# A nanobody against a Caldicellulosiruptor response regulator receiver protein

The surface this nanobody covers takes in a helix, neighboring strands and several loops of a response regulator receiver protein from Caldicellulosiruptor, whose sequence here may represent a single domain. Aliphatic, aromatic and charged side chains all line the site.

Target sequence: MDGVSCKKILIVEDSRLSAQITAEILGKYGYCAEIVTTGEDAIERLKSRNDIDLILTDIELEGKIDGIETTYLIQQFSDIPILSRIKQEDSIF

Starting nanobody: EVQLVESGGGLVQAGESLRLSCAASGSLSFVIEVGWYRQPPGKQREGVAAIKIDGTIHYAESVKGRFAISKANAKNTVYLQMNSLRPEDTAVYYCKVDRLFGSYWGQGTQVTVSS

Computed backbone of the complex, before any changes:
Amino acid sequence: MDGVSCKKILIVEDSRLSAQITAEILGKYGYCAEIVTTGEDAIERLKSRNDIDLILTDIELEGKIDGIETTYLIQQFSDIPILSRIKQEDSIF
Amino acid sequence: EVQLVESGGGLVQAGESLRLSCAASGSLSFVIEVGWYRQPPGKQREGVAAIKIDGTIHYAESVKGRFAISKANAKNTVYLQMNSLRPEDTAVYYCKVDRLFGSYWGQGTQVTVSS
Repeated sequence: MDGVSCKKILIVEDSRLSAQITAEILGKYGYCAEIVTTGEDAIERLKSRNDIDLILTDIELEGKIDGIETTYLIQQFSDIPILSRIKQEDSIF
Repeated sequence: EVQLVESGGGLVQAGESLRLSCAASGSLSFVIEVGWYRQPPGKQREGVAAIKIDGTIHYAESVKGRFAISKANAKNTVYLQMNSLRPEDTAVYYCKVDRLFGSYWGQGTQVTVSS
């Protein structure tokens, strides 16, 4: 297709306002963002298309599964990097 | 809150090398970009090198091929390897960390390159 594309980040965040602010900031850095509000929807989205380059997730998600469980489940079928709001010693990426 | 401590600056002769370190501590979630800036005497602060959240690296044209930015995630530390230093590289070097909700700067470390 055309040669102009942005790296796409999937934002997994249960607060719509927080997710929109995050997406806007990432846009200033040249990224495209998609928002899902639950871990279940994140998993469904990742299985539907293989076009996400990075996943940002909140540890505290509403829904059937929390952010830790969501991360574990995604890691079973995807090697896309997952970064969370609260990271340990490797939070500089 | 994020705290940044730069080290490794000093006085060197042209052609020599220095390695700067920036140790980060505090709340480091959602870092979008880490990088190095410098302020030469009497000039505006300018970008030198950056690592973006997607892992890509950018350099100012004036330092490409001579400087290398890297990181050690286990130590929350960002490095700037500066080779083939020139007098025009003389500046205060600053580490910067951009998080979603704020940017943080170190206090800077002086690099002076004599001819």

All structures and outcomes are computed rather than measured, with each change judged by its predicted interface. Numbering runs sequentially along each chain, not by an antibody scheme. Each mutant is compared with the parent sequence, meaning the best design up to that point.

## 1. L28I+T56D

The first mutant changes the binder's Leu28 in CDR1 and Thr56 in CDR2. Neither has contacts we can assign, because the starting design cannot be placed reliably on the target. The pair is computed to be favorable and is carried forward. Asp56 forms a salt bridge with target Lys7, while Ile28 only grazes target Ser91 and Ile92. The charge pair is a plausible contributor, but the two changes cannot be separated.

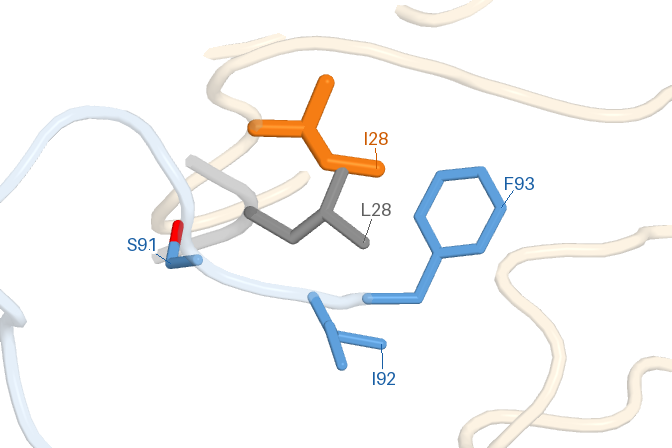
L28I beside target Ser91, Ile92 and Phe93, with the old side chain in gray, the new one in orange and target residues in blue. Only one of the repeated predictions is pictured each time, with dashes for its possible hydrogen bonds; the text goes by what most predictions agree on, which may be fewer bonds.

## 2. I28E

The binder's Ile28, only just within reach of target Ser91 and Ile92, becomes glutamate. This change is computed to be favorable and joins the parent sequence. Glu28 merely brushes target Ile86, but elsewhere binder Ile53 now packs against target Leu56, and binder Phe101 against target Ile21. The benefit may come from how the whole nanobody sits, since the glutamate's own contact explains little.

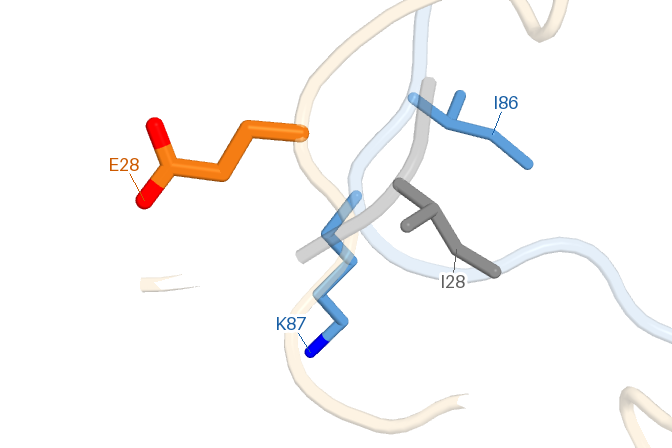
I28E near target Ile86 and Lys87, with the old binder superimposed on the new pose.

## 3. D54L+D56Q

Both of these CDR2 aspartates form salt bridges with target Lys7. Asp54 also packs against that lysine and target Tyr31, with a hydrogen bond to the tyrosine. Replacing them with leucine and glutamine is computed to be unfavorable.

Binder Leu54 rests against the target's Lys7, Asp53 and Leu54, and binder Gln56 hardly reaches target Lys7 and Tyr31. Binder Ile53 gains a backbone hydrogen bond to the tyrosine, but the binder's Phe30, Ile53 and Phe101 each lose some packing. The new contacts probably cannot make up for leaving the lysine without its acidic partners.

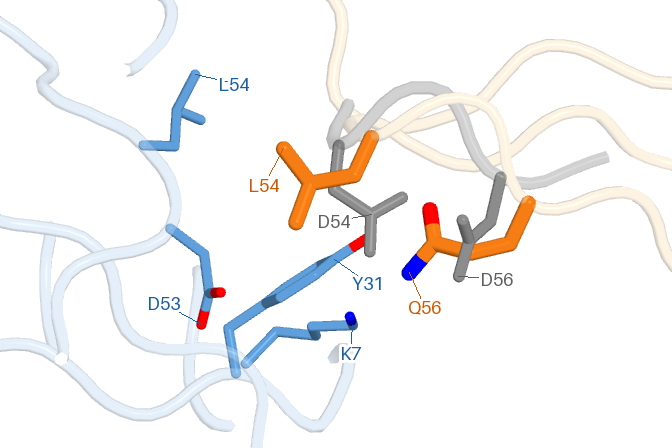
D54L+D56Q with target Lys7, Tyr31, Asp53 and Leu54.

## 4. F30N+I32L

In CDR1, Phe30 lies against target Leu56, Leu83, Ser84 and Arg85, and Ile32 against target Tyr29. The mutant carrying asparagine and leucine here is computed to be strongly unfavorable, and it has no dependable placement. Trading a large ring for a small amide could strip away hydrophobic packing, though the different branching of leucine may also matter.

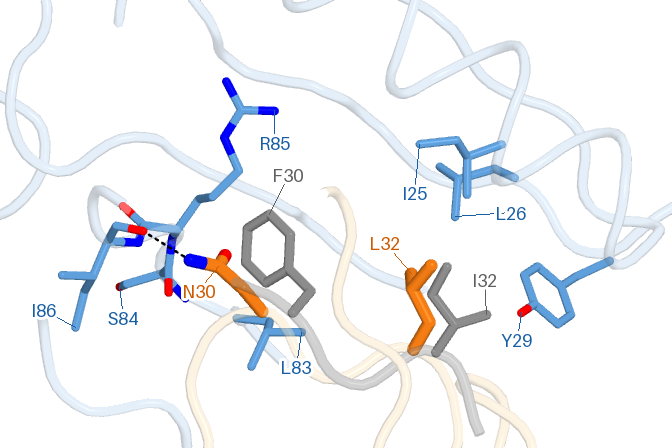
F30N+I32L among target residues including Tyr29, Leu83, Ser84 and Arg85.

## 5. D54S+F101Y

Serine replaces binder Asp54, the partner of target Lys7 and Tyr31, and tyrosine replaces CDR3 Phe101, which sits on Ile21 and Ile25 of the target helix. Together they are computed to be unfavorable by a wide margin. The pose is too uncertain to read contacts from. Losing a charge beside the lysine and bringing a hydroxyl to an aliphatic surface are both possible costs.

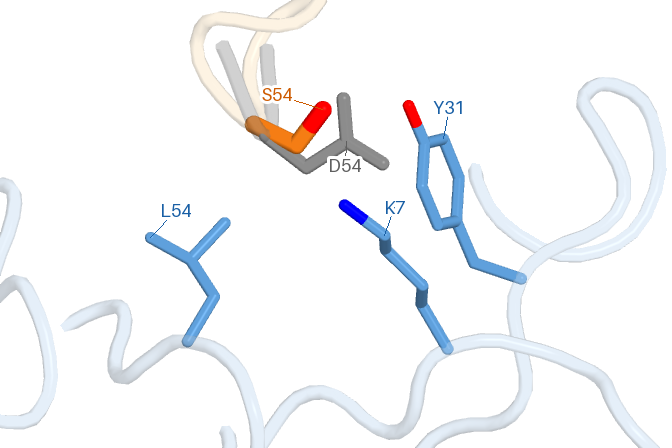
D54S with target Lys7, Tyr31 and Leu54.

## 6. D54V+F101M

The same binder residues, Asp54 by target Lys7 and Tyr31 and Phe101 on the helix isoleucines, now become valine and methionine. The result is computed to be unfavorable. Val54 packs against target Lys7, Tyr31 and Leu54 but cannot form a salt bridge, and Met101 finds no consistent partner. Either loss could account for the outcome.

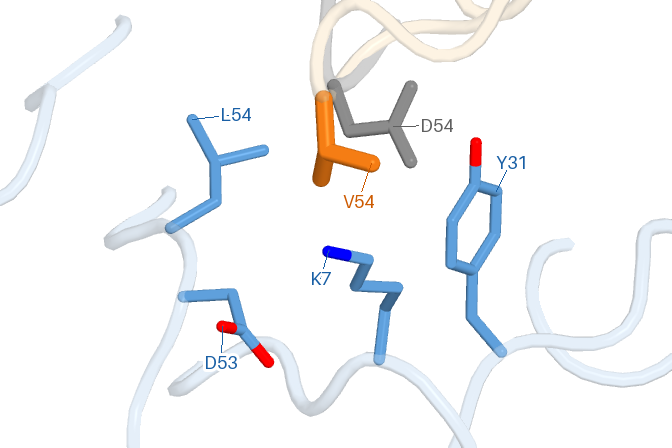
D54V with target Lys7, Tyr31, Asp53 and Leu54.

## 7. S27I+I32Y

Two CDR1 side chains grow: Ser27, which skims target Gln88, and Ile32, which packs against target Tyr29. This mutant is computed to be strongly unfavorable, and no reliable complex emerges. A tyrosine may be too bulky for the space that Ile32 fills, but the change at position 27 could equally be responsible.

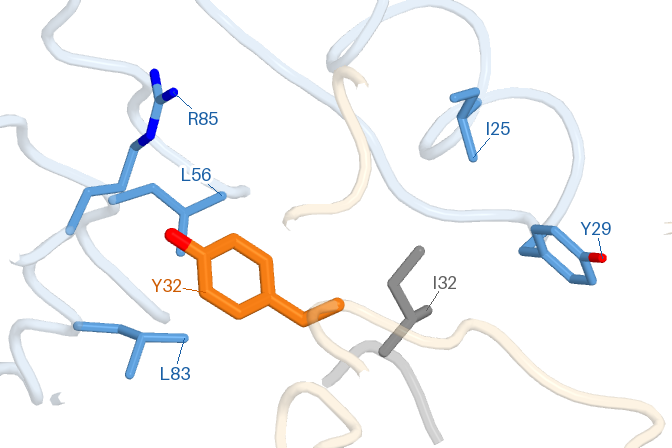
I32Y with target Ile25, Tyr29, Leu56, Leu83 and Arg85.

## 8. L100N

Leu100 in CDR3 covers Thr22 and Ile25 on the target helix. Asparagine, similar in size but polar, is computed to be unfavorable here. It packs against target Thr22 and hydrogen bonds to it, yet both it and binder Phe101 lose target Ile25. CDR1 adjusts too: Glu28 gains a backbone hydrogen bond to target Arg85, and Phe30 trades target Leu83 for Thr57. Nonpolar cover over the helix seems to be worth more than the added hydrogen bonds.

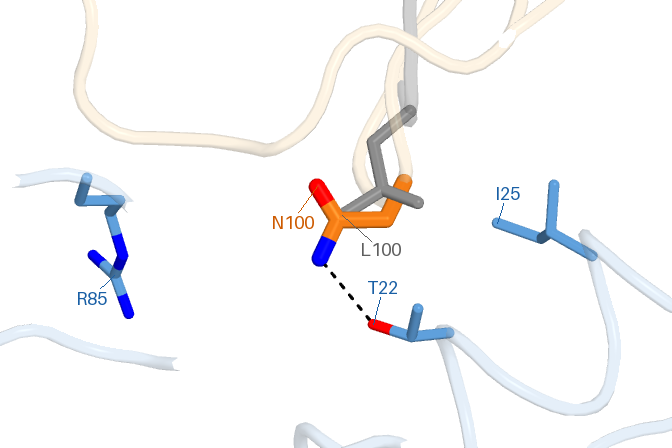
L100N with target Thr22, Ile25 and Arg85.

## 9. D98N

Asp98 in CDR3 rests against target Tyr29, and asparagine keeps its shape while removing its charge. The change is computed to be strongly unfavorable. Asn98 retains only a glancing contact with the tyrosine. That hardly explains so large an effect, although the carboxylate might help hold CDR3 in shape or accept a hydrogen bond better than the amide does.

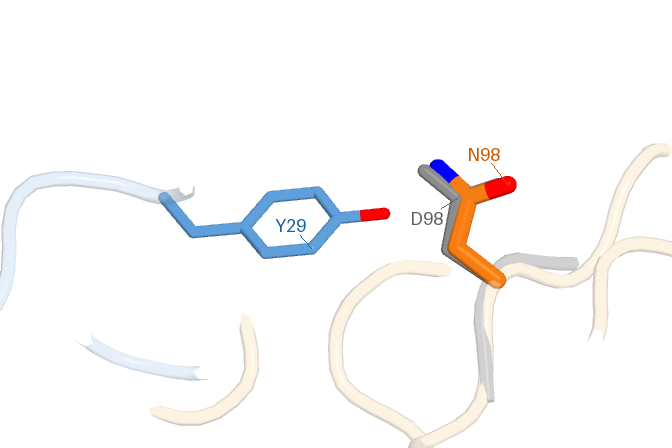
D98N beside target Tyr29.

## 10. F30N+K52Y

Asparagine replaces binder Phe30 over target Leu56, Leu83, Ser84 and Arg85, while tyrosine replaces CDR2 Lys52, which lightly touches target Tyr31. The combination is computed to be very unfavorable and leaves the nanobody without a trustworthy pose. Both mutants containing F30N behave this way, which casts suspicion on the loss of the ring, though neither isolates it.

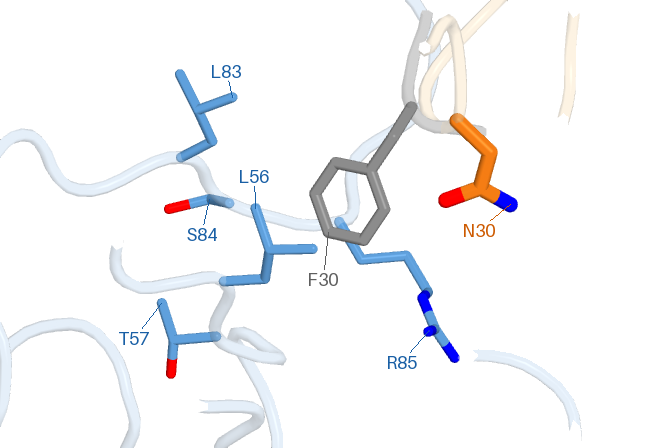
F30N with target Leu56, Thr57, Leu83, Ser84 and Arg85, the mutant superimposed on the parent's pose.

## 11. I53V+D98L

Ile53 in CDR2 nestles among target Tyr31, Leu54, Leu56 and Leu83, and binder Asp98 meets target Tyr29. Shortening the first to valine and turning the second into leucine is computed to be strongly unfavorable. No placement is reliable enough to interpret. The result fits the sensitivity seen with D98N, and a smaller side chain at 53 may add to the cost.

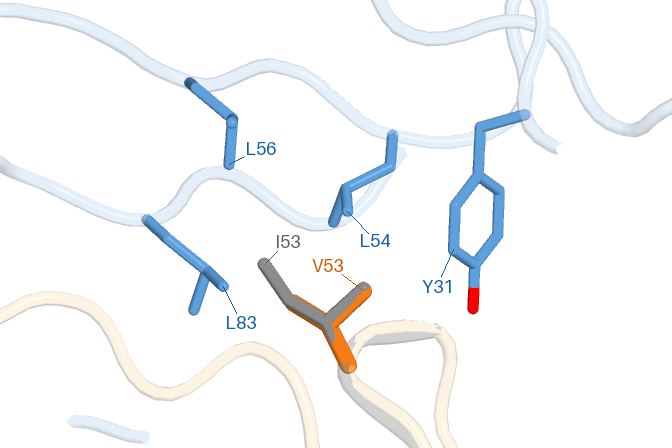
I53V with target Tyr31, Leu54, Leu56 and Leu83, the mutant superimposed on the parent's pose.

## 12. S29D

Ser29 in CDR1 makes no lasting contact with the target. An aspartate in its place is computed to be favorable and enters the parent sequence. Asp29 forms a salt bridge with target Arg85, which binder Phe30 already packs against. The likely gain is that an unused position now complements a nearby charge without sacrificing any packing.

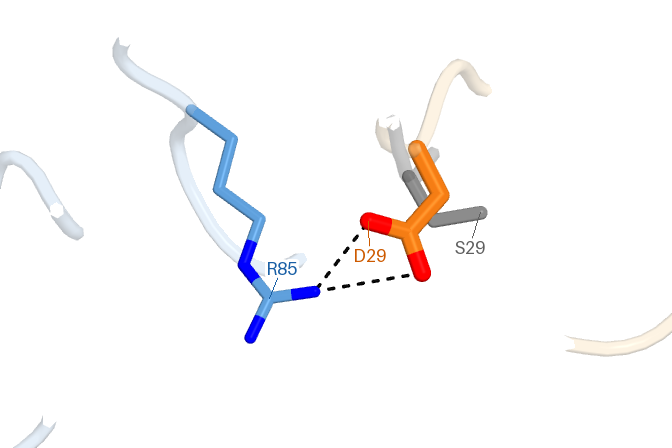
S29D beside target Arg85.

## 13. K52M+L100G

Binder Lys52, at the fringe of target Tyr29 and Tyr31, becomes methionine, and binder Leu100, on target Thr22 and Ile25, becomes glycine. These changes are computed to be highly unfavorable, with no well-defined pose. Glycine removes the side chain that covers the helix and may loosen CDR3, which would agree with L100N, but a contribution from K52M cannot be excluded.

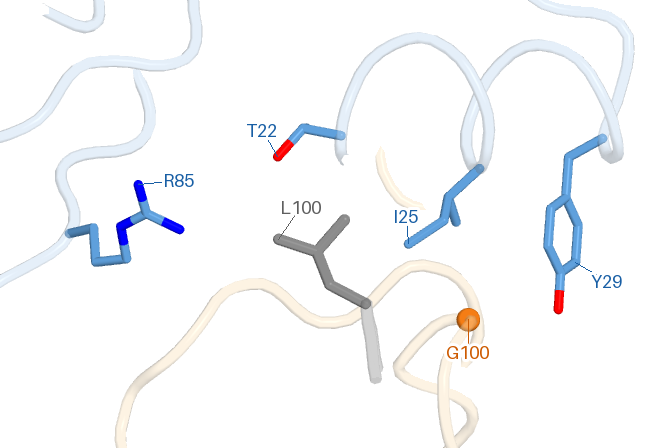
L100G with target Thr22, Ile25, Tyr29 and Arg85.

## 14. F30Y

This change adds a hydroxyl to binder Phe30, the ring lying on target Leu56, Leu83, Ser84 and Arg85. It is computed to be roughly neutral, so the parent sequence stays as it is. Tyr30 keeps the packing with both leucines and the arginine, loses the serine, and hydrogen bonds to the backbone of target Thr57. The ring apparently does the work, with little net return from the hydroxyl.

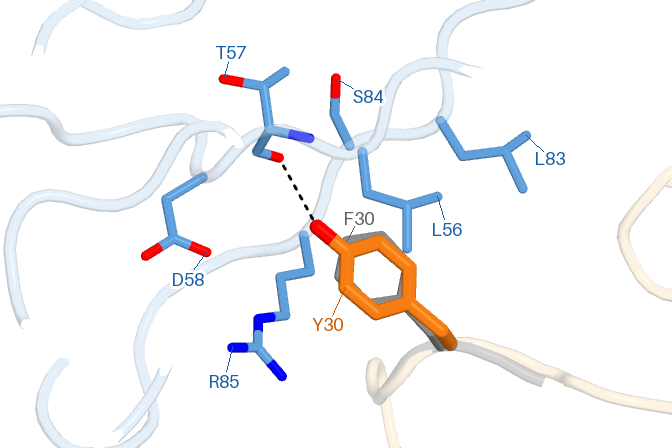
F30Y among target residues including Leu56, Thr57, Leu83 and Arg85.

## 15. F30Y+R99E

Binder Phe30, on that same patch, again becomes tyrosine, now alongside a charge reversal at CDR3 Arg99, which has no persistent target contact. The mutant is computed to be favorable, and both changes are kept.

Tyr30 packs against target Leu56, Leu83, Ser84 and Arg85, and Glu99 has no regular partner either. The binder's Ser27 and framework Asn76 gain packing against target Ile92, with Asn76 also hydrogen bonding to its backbone. Meanwhile, binder Asp54 and Asp98 lose hydrogen bonds to target Tyr31 and Tyr29, respectively. Since F30Y alone is neutral, R99E appears to make the difference, at least in the presence of Tyr30. Its effect is presumably indirect, perhaps through loop conformation or overall charge.

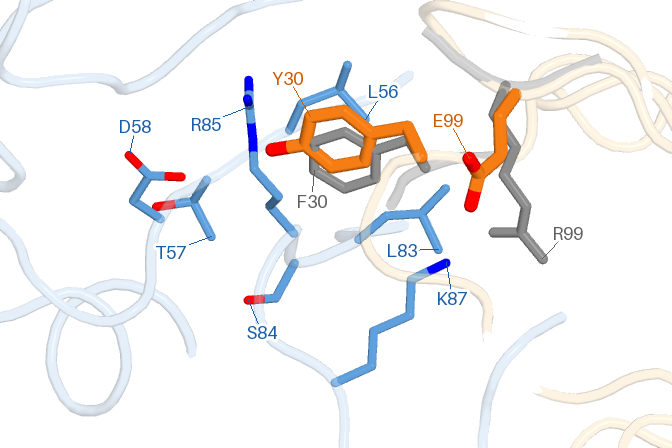
F30Y+R99E with target residues including Leu56, Leu83, Arg85 and Lys87.

## 16. D29Y

Binder Asp29 both packs against target Arg85 and forms a salt bridge with it. Putting tyrosine there is computed to be unfavorable. The new ring scarcely meets the arginine, and binder Tyr30 loses target Ser84, although binder Asp54 regains its hydrogen bond to target Tyr31. An aromatic ring can stack on arginine, but here a negative charge seems the better match.

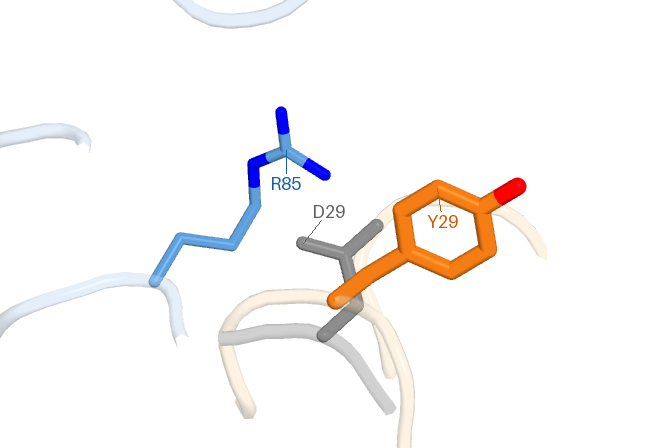
D29Y beside target Arg85.

## 17. D54N

Binder Asp54, packed against target Lys7 and Tyr31 and salt-bridged to the lysine, becomes its neutral amide. This single change is computed to be unfavorable. Asn54 keeps only the tyrosine contact, and binder Asp56 loses its own salt bridge to the lysine as well. With shape nearly unchanged, charge is the likely cause, consistent with every other mutant that removes Asp54.

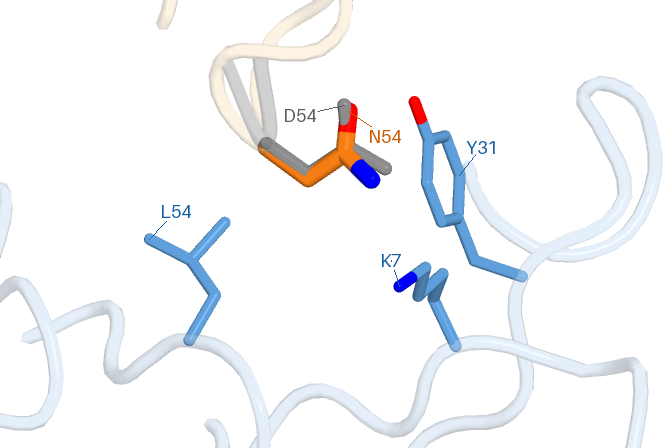
D54N with target Lys7, Tyr31 and Leu54.

## 18. D29G+L100Q

Glycine replaces binder Asp29, the partner of target Arg85, and glutamine replaces binder Leu100 on target Thr22 and Ile25. The pair is computed to be strongly unfavorable.

Gly29 makes no stable contact, while Gln100 packs against target Thr22 and hydrogen bonds to it. Binder Phe101 loses both helix isoleucines, and binder Tyr30 loses target Ser84. There are gains, with the binder's Ala24 and Ile32 meeting target Ile92 and Ile25, respectively, and binder Asp54 hydrogen bonding to target Tyr31. The missing salt bridge and CDR3 packing probably outweigh them, though their shares cannot be separated.

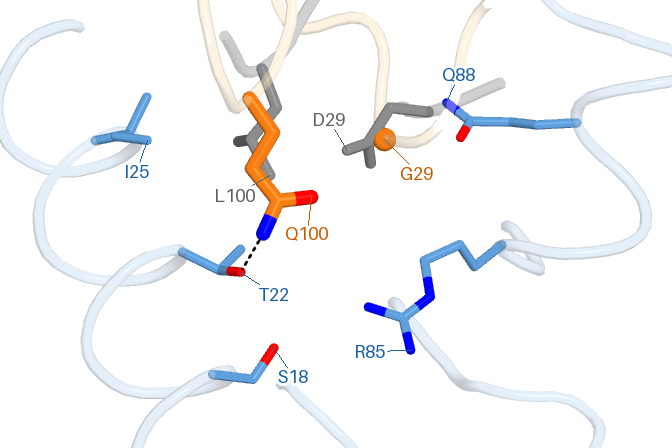
D29G+L100Q with target Ser18, Thr22, Ile25, Arg85 and Gln88.

## The resulting design and what the target wants

The best design is mutant 15, which differs from the start by L28E+S29D+F30Y+T56D+R99E. It is computed to be far more favorable than the starting nanobody, and its interface is predicted with confidence.

Final sequence: EVQLVESGGGLVQAGESLRLSCAASGSEDYVIEVGWYRQPPGKQREGVAAIKIDGDIHYAESVKGRFAISKANAKNTVYLQMNSLRPEDTAVYYCKVDELFGSYWGQGTQVTVSS

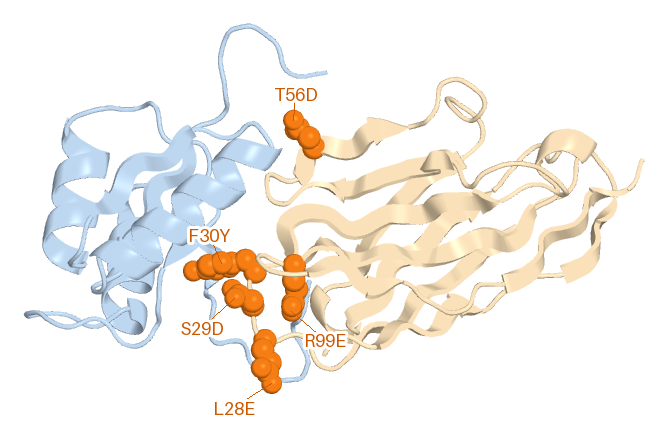
The whole final complex, with the target in pale blue, the binder in pale orange and side chains that differ from the start as orange spheres.

The predictions favor hydrophobic packing supported by well-placed acids. An aromatic ring at binder position 30, either phenylalanine or tyrosine, covers target Leu56 and Leu83, and binder Ile53 meets target Tyr31, Leu54 and Leu83. The binder's Ile32, Leu100 and Phe101 lie along the target helix. Target Phe93 is surrounded by the binder's Ala24, Val31, Val34, Asn73, Val78 and Val97, although no mutant tests that pocket.

Among the acids, the predictions favor binder Asp29 opposite target Arg85, binder Asp54 and Asp56 around target Lys7, and binder Asp98 against target Tyr29. Glutamates at binder positions 28 and 99 are also favored, for reasons their own contacts do not explain.

On the same computed evidence, avoid neutralizing the binder's Asp29, Asp54 or Asp98, and avoid exchanging Leu100 for a polar side chain, even one that gains a hydrogen bond. It also looks prudent to keep the ring at position 30, along with Ile32, Ile53 and Phe101, though the evidence for these comes only from paired changes.